Client: The target is a four helix bundle protein from Prevotellaceae.

Target sequence: MADYKGTYKPKKNTFPKKDSRKDGETEQRTFEGTLKPLMTEEEKKEAQILELSYDFSCRIIRLYKFLNEGKLSKADRDITDALGRQLLRSATSINANMNEAQHPQSDADFLSKASIALKEARESENWLSLLRDNGYLETRASESLLLDCGRINKILITITSKVKKRINGGKD

Starting minibinder: MRYMTDEEFAAFLDEVVRNPGAVISSLPYIFMLPLSRKRRVLAALESRAGTPEGAAAAAEYRELLEELEREFEEEEE

Computed backbone of the complex, before any changes:
Amino acid sequence: MADYKGTYKPKKNTFPKKDSRKDGETEQRTFEGTLKPLMTEEEKKEAQILELSYDFSCRIIRLYKFLNEGKLSKADRDITDALGRQLLRSATSINANMNEAQHPQSDADFLSKASIALKEARESENWLSLLRDNGYLETRASESLLLDCGRINKILITITSKVKKRINGGKD
Amino acid sequence: MRYMTDEEFAAFLDEVVRNPGAVISSLPYIFMLPLSRKRRVLAALESRAGTPEGAAAAAEYRELLEELEREFEEEEE
């Protein structure tokens, strides 16, 4: 595979099959035990954007640690480290911006912070998709994280749309 | 991190009942409330739906809650 052929296909199983086998080949620590959300689905329905983005940030921190474990080729490790750093920055920025939005100086300032959070949520979705599509993140873990990220995206779209309309005097 | 204490929220609900039209300007900050508190705000706005301002505020806020709830339902399907 000397030349790129238009379809990038990383080597399968960027996660080594196992570093150790303890109890019947369980991999709970690698995708279900480590990346499990902090909140149930019922709790997420009650949650406001600060709680959702905080939980998502914590899950991405665990993902970053997970991506830096295991035996990978140097090239794969360089890739997962680069993508993981980008995802870590963008995901945690969602919560940081919404924290600042709690005490805005104006409606325009609130919209600015929420709009930045939305940009970071869209960027996070892209990094997660790249990790999934190139075999660096298992399907169950990627679907779970993308579900959380998608929920955050939809909420922020709704918030920014409503606030923008209101700032314009409701004239649409 | 706590957005409003119970006392602050109770005072806010009293203001919603007293001045439903003025609460429309607070809608961006209302988005930060948990769903149960958002529903209480809607109920307070609906209690004033006999006025044009109250009816308009209630309709706008109901649409928001329905959009949020719909997103959760769609993800389950």

Consultant: All structures and binding effects here are computed, and would take experiments to confirm.

Client: The first trial makes Met1Thr and Ser36Asn in the binder. Met1 grazes target Gln48 and Gln102, while Ser36, in helix 3, hydrogen bonds to target Glu46. What happens?

Consultant: Predicted affinity is about unchanged, so the starting sequence remains the working design. Thr1 stays peripheral and Asn36 loses the bonds to Glu46. New packing by binder Leu27 may compensate.

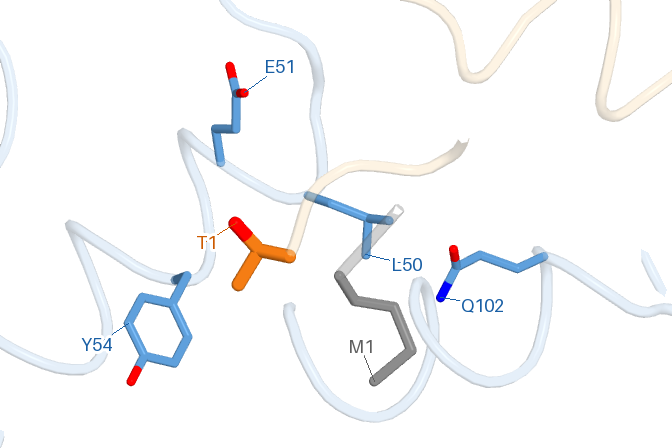
Met1Thr, with the old side chain gray, the new one orange, and target Leu50, Glu51, Tyr54 and Gln102 blue. These views use one predicted model apiece and draw its polar contacts as dashes; the description keeps to bonds found in a majority of the models.

Client: What about Phe72Tyr with Glu76Asp? Phe72, in helix 4, rests against target Lys44, Lys45 and Arg151, and Glu76 forms a salt bridge with that Lys45.

Consultant: The pair is expected to reduce affinity. The variant has no reliable placement on the target, so contacts cannot explain why.

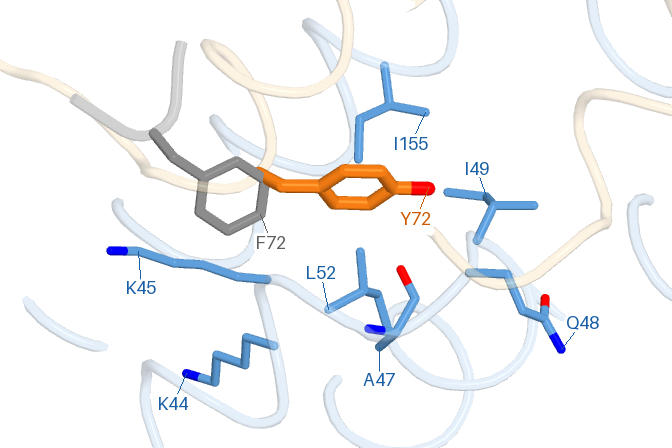
Phe72Tyr overlaid on the earlier pose, near target Lys44, Lys45 and Ile155.

Client: And Met32Pro with Ser36Gly? Met32, in helix 2, sits among target Ile49, Leu50, Met98 and Phe110, and Ser36 bonds to target Glu46.

Consultant: Predicted affinity decreases sharply, and no dependable complex emerges. Proline may distort the helix, while glycine removes a hydrogen-bonding side chain.

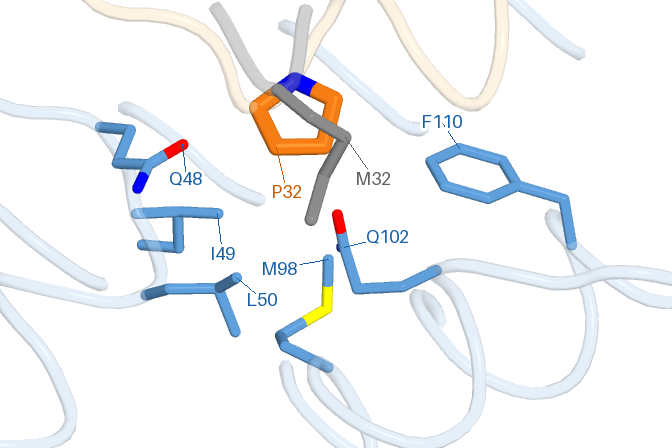
Met32Pro beside target Ile49, Leu50, Met98 and Phe110.

Client: Pro34Thr and Ser36His change a loop proline lying against target Gln48 and, again, the serine bonded to target Glu46. How do they fare?

Consultant: This variant is predicted to bind more weakly. Its position is uncertain, but losing a rigid proline or a small hydrogen-bond donor could unsettle the entry to helix 3.

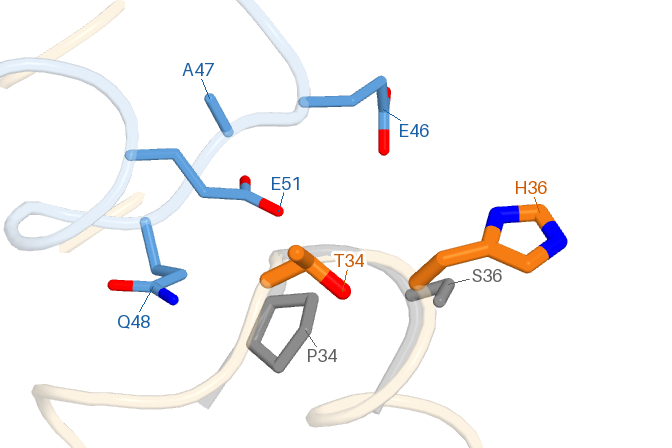
Pro34Thr and Ser36His near target Glu46 and Gln48.

Client: Next come Leu33Asn and Leu35Met. Loop residue Leu33 brushes target Gln48, and Leu35 shares a backbone-to-backbone hydrogen bond with target Glu46.

Consultant: Predicted affinity increases, and both mutations enter the working design. Those contacts persist, while binder Ile24 loses a hydrogen bond and binder Glu75 a salt bridge, so the contacts do not explain the gain.

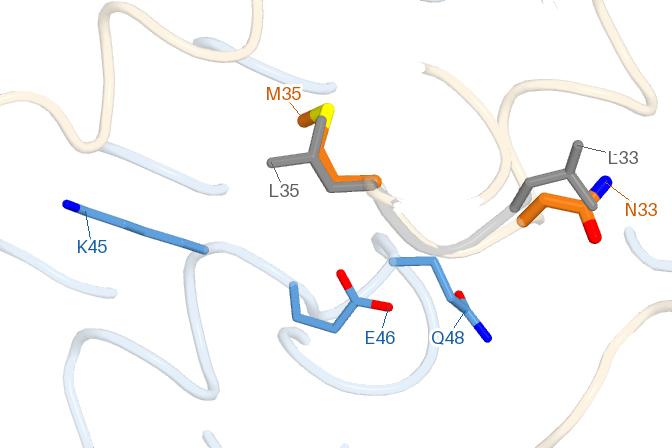
Leu35Met and Leu33Asn with target Lys45, Glu46 and Gln48.

Client: What of Met32Tyr with Glu71Ala? Met32 now touches target Ile49 and Phe110. Glu71, in helix 4, meets target Lys154 and makes a backbone hydrogen bond to target Arg151.

Consultant: They are expected to enhance affinity greatly, and both are kept. Tyr32 spreads across target Ile49, Leu50, Met98, Ala101, Gln102 and Phe110. Its hydroxyl bonds to the Met98 backbone, and its own backbone to target Gln48. Ala71 fits against target Lys154 and Ile155, and binder Glu75 regains its salt bridge with Lys154. The ring plausibly fills a largely hydrophobic pocket while alanine suits close helix packing, though this trial cannot divide the credit.

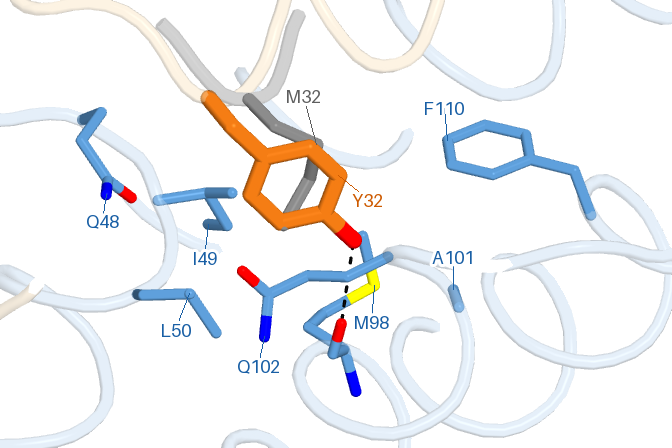
Met32Tyr among target Ile49, Leu50, Met98, Gln102 and Phe110.

Client: How about Phe31Leu and Met35Gln? Phe31, in helix 2, leans on target Phe110 and Ile159, and Met35 packs and bonds with target Glu46.

Consultant: Much weaker binding is predicted. The binder shifts: Leu31 meets target Gln48 instead, Gln35 has no lasting contact, and binder Tyr32 loses its bond to Gln48. Leucine may be too small to hold the hydrophobic patch, although Gln35 could also contribute.

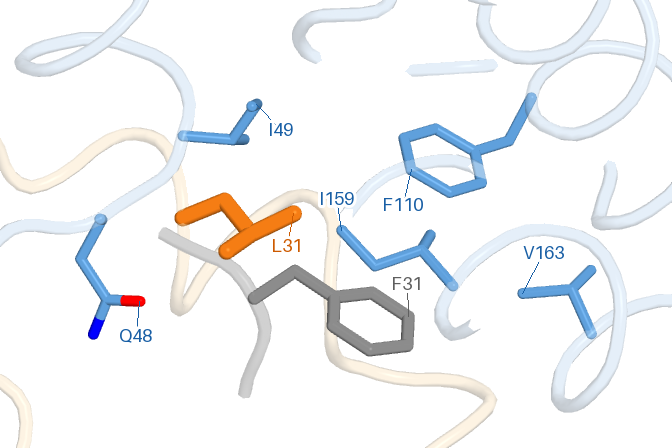
Phe31Leu with target Gln48, Phe110 and Ile159.

Client: Tyr32Phe and Ala71Glu alter the tyrosine bonded to target Met98 and the alanine against target Lys154 and Ile155. What follows?

Consultant: Predicted affinity decreases. Phe32 keeps the pocket contacts but cannot hydrogen bond to Met98. Glu71 keeps the packing and adds a backbone bond to target Arg151, while binder Glu75 loses its salt bridge. The hydroxyl, the small alanine or both probably matter.

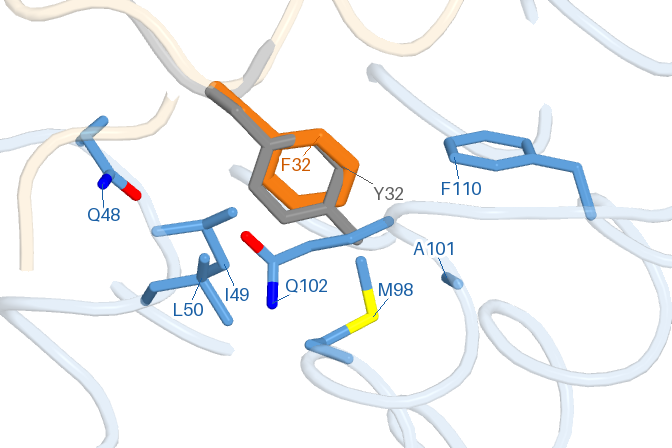
Tyr32Phe beside target Leu50, Met98 and Phe110.

Client: And Phe31Tyr with Phe72Glu? Phe31 contacts target Phe110 and Ile159, while Phe72 contacts target Lys44, Lys45, Arg151 and Ile155.

Consultant: Expect a large reduction in affinity. Tyr31 retains its neighbours and adds target Val163. Glu72 gains a backbone bond to Arg151, but loses Lys44 and forms no salt bridge. Burying a hydroxyl at 31 may be costly, as may trading a ring for a charge at 72.

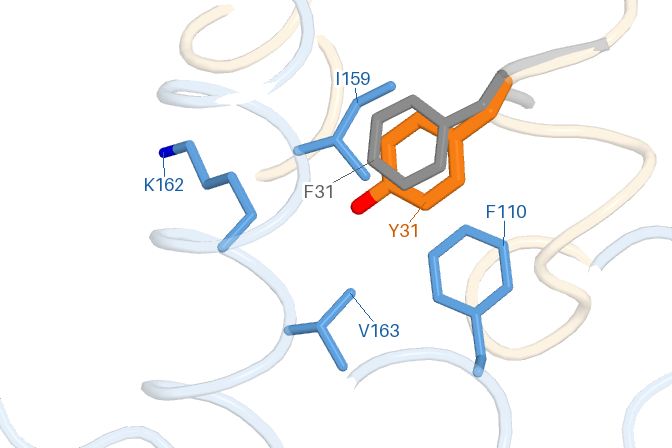
Phe31Tyr against target Phe110, Ile159, Lys162 and Val163.

Client: What do Tyr3Val and Leu64Lys do? Tyr3 lightly touches target Gln48 and Glu51, and Leu64, in helix 4, lies against target Lys162.

Consultant: Predicted affinity decreases steeply. No trustworthy placement results, but Lys64 might repel Lys162 where leucine offers nonpolar packing.

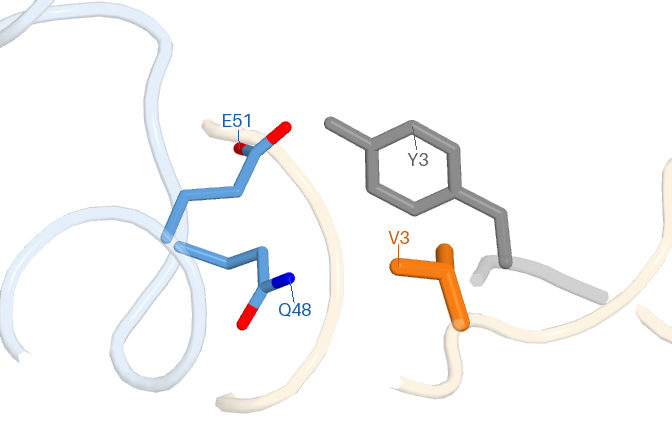
Tyr3Val near target Gln48 and Glu51.

Client: Then Pro34Gly with Ala71Arg? Pro34 now rests on target Glu46, and Ala71 on target Lys154 and Ile155.

Consultant: The variant is predicted to bind far more weakly. Arg71 hydrogen bonds with target Lys154 and Thr158 but leaves Ile155, and Gly34 only skims the surface. Binder Tyr32 and Ser36 lose bonds to target Gln48 and Glu46, respectively. A looser loop or the bulky arginine may disturb the fit.

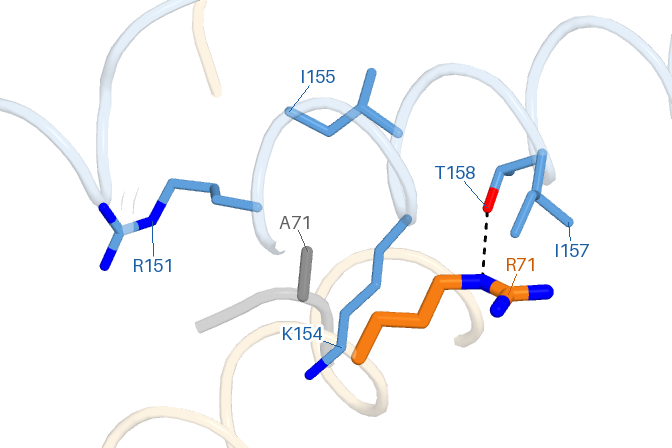
Ala71Arg with target Lys154, Ile155 and Thr158.

Client: Consider Ile24Asp and Glu67Lys. Ile24, in helix 2, touches target Arg166. Glu67, in helix 4, touches target Thr158 and forms a salt bridge with target Lys162.

Consultant: Tighter binding is predicted, and the working design takes both. Asp24 keeps the Arg166 contact and adds a backbone hydrogen bond to it. Lys67 still meets Thr158. Lys162 now pairs with binder Glu60 in place of Glu63 and Glu67, and packs against binder Leu27 and Phe31. An acid near the arginine may help, as may this rearrangement.

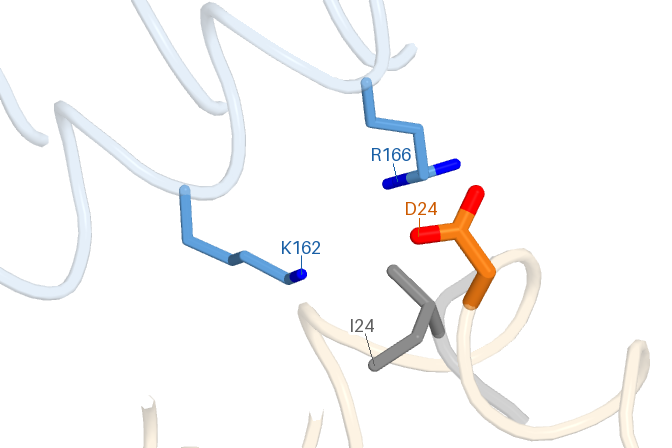
Ile24Asp beside target Lys162 and Arg166.

Client: What about Asn33Leu and Phe72Val? Asn33 grazes target Gln48, and Phe72 spans target Lys44, Lys45, Leu52, Arg151 and Ile155.

Consultant: Predicted affinity holds about level, and neither is adopted. Leu33 is just as marginal. Val72 packs only against Lys45, with a backbone bond to Arg151. New interactions, including a salt bridge from binder Asp24 to target Arg166, may offset the lost ring.

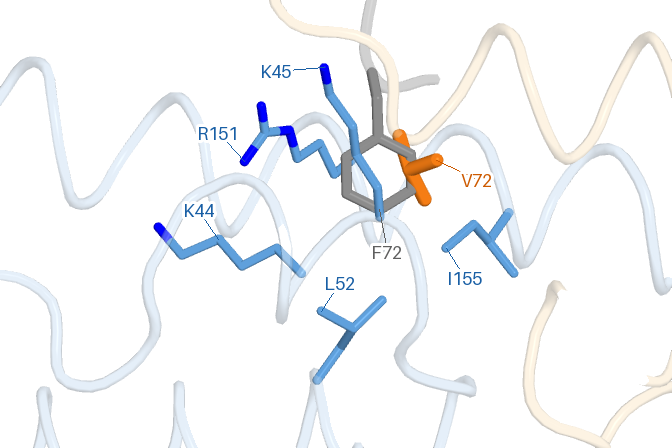
Phe72Val with target Lys45, Leu52, Arg151 and Ile155.

Client: And Ser25Trp with Phe31Tyr? Ser25 scarcely reaches target Arg166, while Phe31 sits against target Phe110, Ile159, Lys162 and Val163.

Consultant: These mutations are expected to reduce affinity. Trp25 lies against Lys162 and Arg166, but binder Asp24 loses its hold on Arg166, and Tyr31 loses Lys162. Tryptophan may displace useful contacts, and the hydroxyl may again suit the hydrophobic patch poorly.

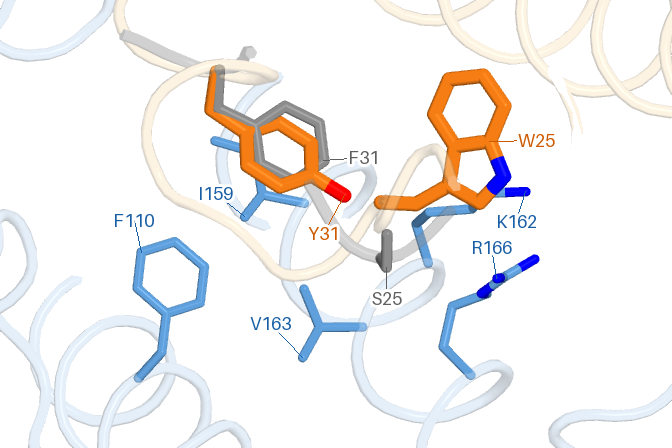
Phe31Tyr and Ser25Trp near target Phe110, Ile159, Lys162 and Arg166.

Client: How do Pro34Asn and Leu68Trp compare? Pro34 contacts target Glu46, and Leu68, in helix 4, contacts target Ile155 and Thr158.

Consultant: There is a large decrease in predicted affinity. The bound arrangement is unresolved, so crowding by tryptophan and a slacker loop are only possibilities.

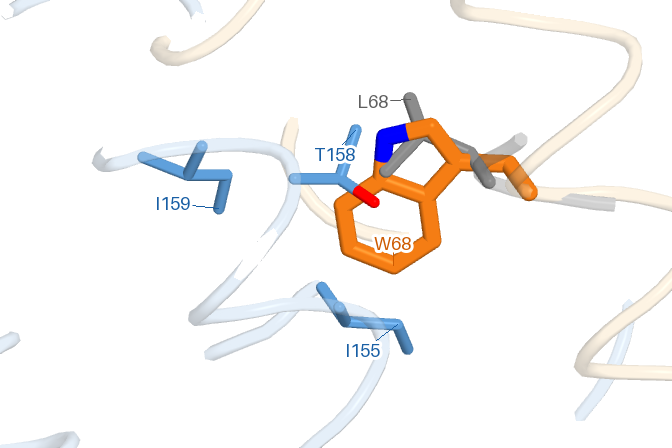
Leu68Trp superimposed on the earlier pose, with target Ile155, Thr158 and Ile159.

Client: Next are Asp24Trp and Phe72Tyr. Asp24 bonds to target Arg166, and Phe72 occupies the patch around target Lys45, Leu52 and Ile155.

Consultant: Binding is predicted to be about as tight, so the working design stays. Trp24 lies along target Lys162 and Arg166, and Tyr72 hydrogen bonds to the backbone of target Ala47. Binder Lys67 and Leu68 lose some packing, perhaps cancelling any gain.

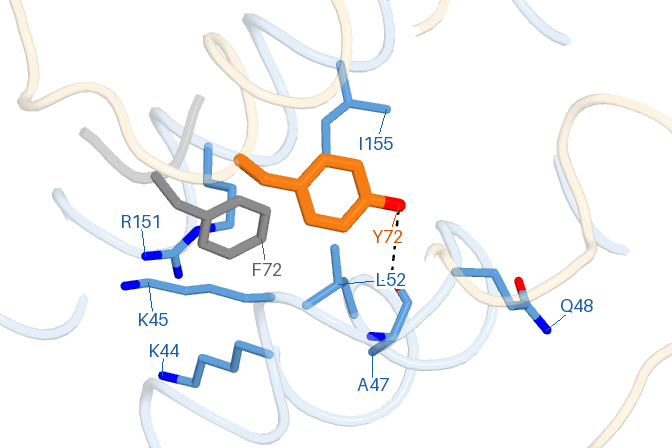
Phe72Tyr among target Lys45, Ala47, Leu52 and Ile155.

Client: What about Met35Ile and Ala71Gln? Met35 has its backbone bond to target Glu46, and Ala71 adjoins target Lys154 and Ile155.

Consultant: They are expected to reduce affinity substantially, and the binder cannot be placed with confidence. Branched isoleucine might strain the start of helix 3, or glutamine might fit less well than alanine.

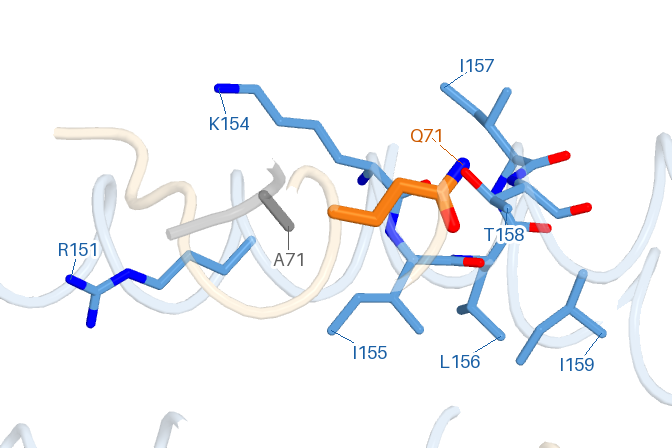
Ala71Gln laid over the earlier pose, near target Arg151, Lys154 and Ile155.

Client: And Lys38Asn with Ala71Ser? Lys38, in helix 3, just reaches target Gln48, while Ala71 has the same neighbours.

Consultant: Predicted affinity decreases. Asn38 makes no stable contact, Ser71 keeps alanine's partners, and binder Leu68 loses target Ile155. Serine's polarity or weaker helix preference could be responsible, but Asn38 cannot be excluded.

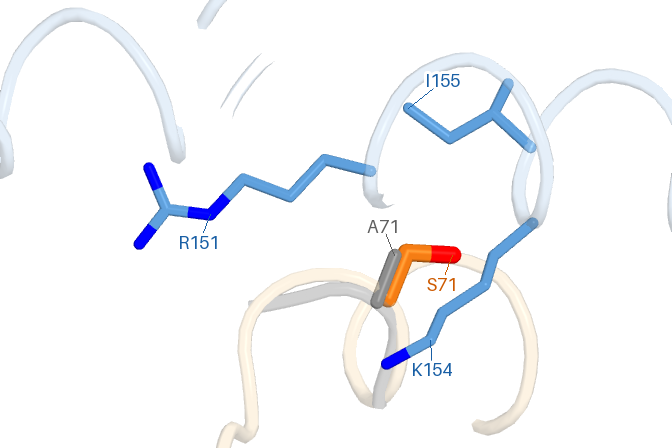
Ala71Ser beside target Arg151, Lys154 and Ile155.

Client: Which design comes out best overall?

Consultant: The working design carrying Ile24Asp, Met32Tyr, Leu33Asn, Leu35Met, Glu67Lys and Glu71Ala. It is predicted to bind much more tightly than the start, with a confidently modelled interface.

Final sequence: MRYMTDEEFAAFLDEVVRNPGAVDSSLPYIFYNPMSRKRRVLAALESRAGTPEGAAAAAEYRELLEKLERAFEEEEE

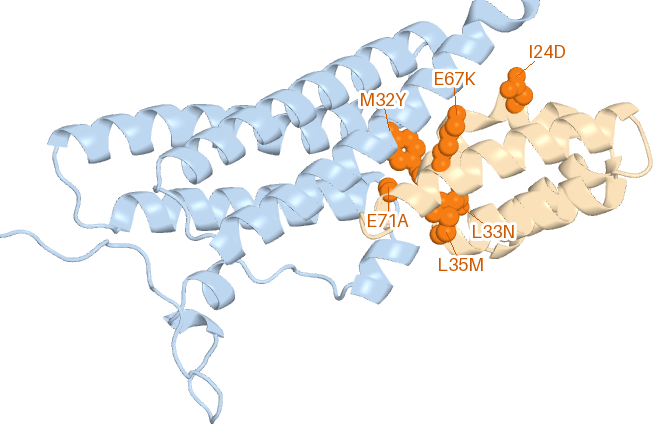
The whole final complex, with the target pale blue, the binder pale orange and side chains that differ from the start as orange spheres.

Client: So what does this target want from a binder?

Consultant: The mutations come in pairs, so preferences at single positions are inferences. On binder helix 2, the predictions favor two aromatic anchors: Phe31 against target Phe110, Ile159 and Val163, and Tyr32 in the pocket by target Ile49 and Leu50, bonding to the backbone of target Met98. Binder Pro34, Met35 and Ser36 hold target Glu46 through packing and hydrogen bonds.

On helix 4, they favor leucines at 64 and 68 and a small, nonpolar Ala71, facing the target helix from Lys154 to Lys162. Binder Asp24 and Glu60 complement target Arg166 and Lys162. Positions 24 and 72 allow some variety, although Phe72 packs broadly.

The predictions disfavor variants with proline at binder position 32, leucine or tyrosine at 31, a replacement for Pro34, glutamine or isoleucine at 35, lysine at 64, tryptophan at 68, or a larger or more polar side chain at 71.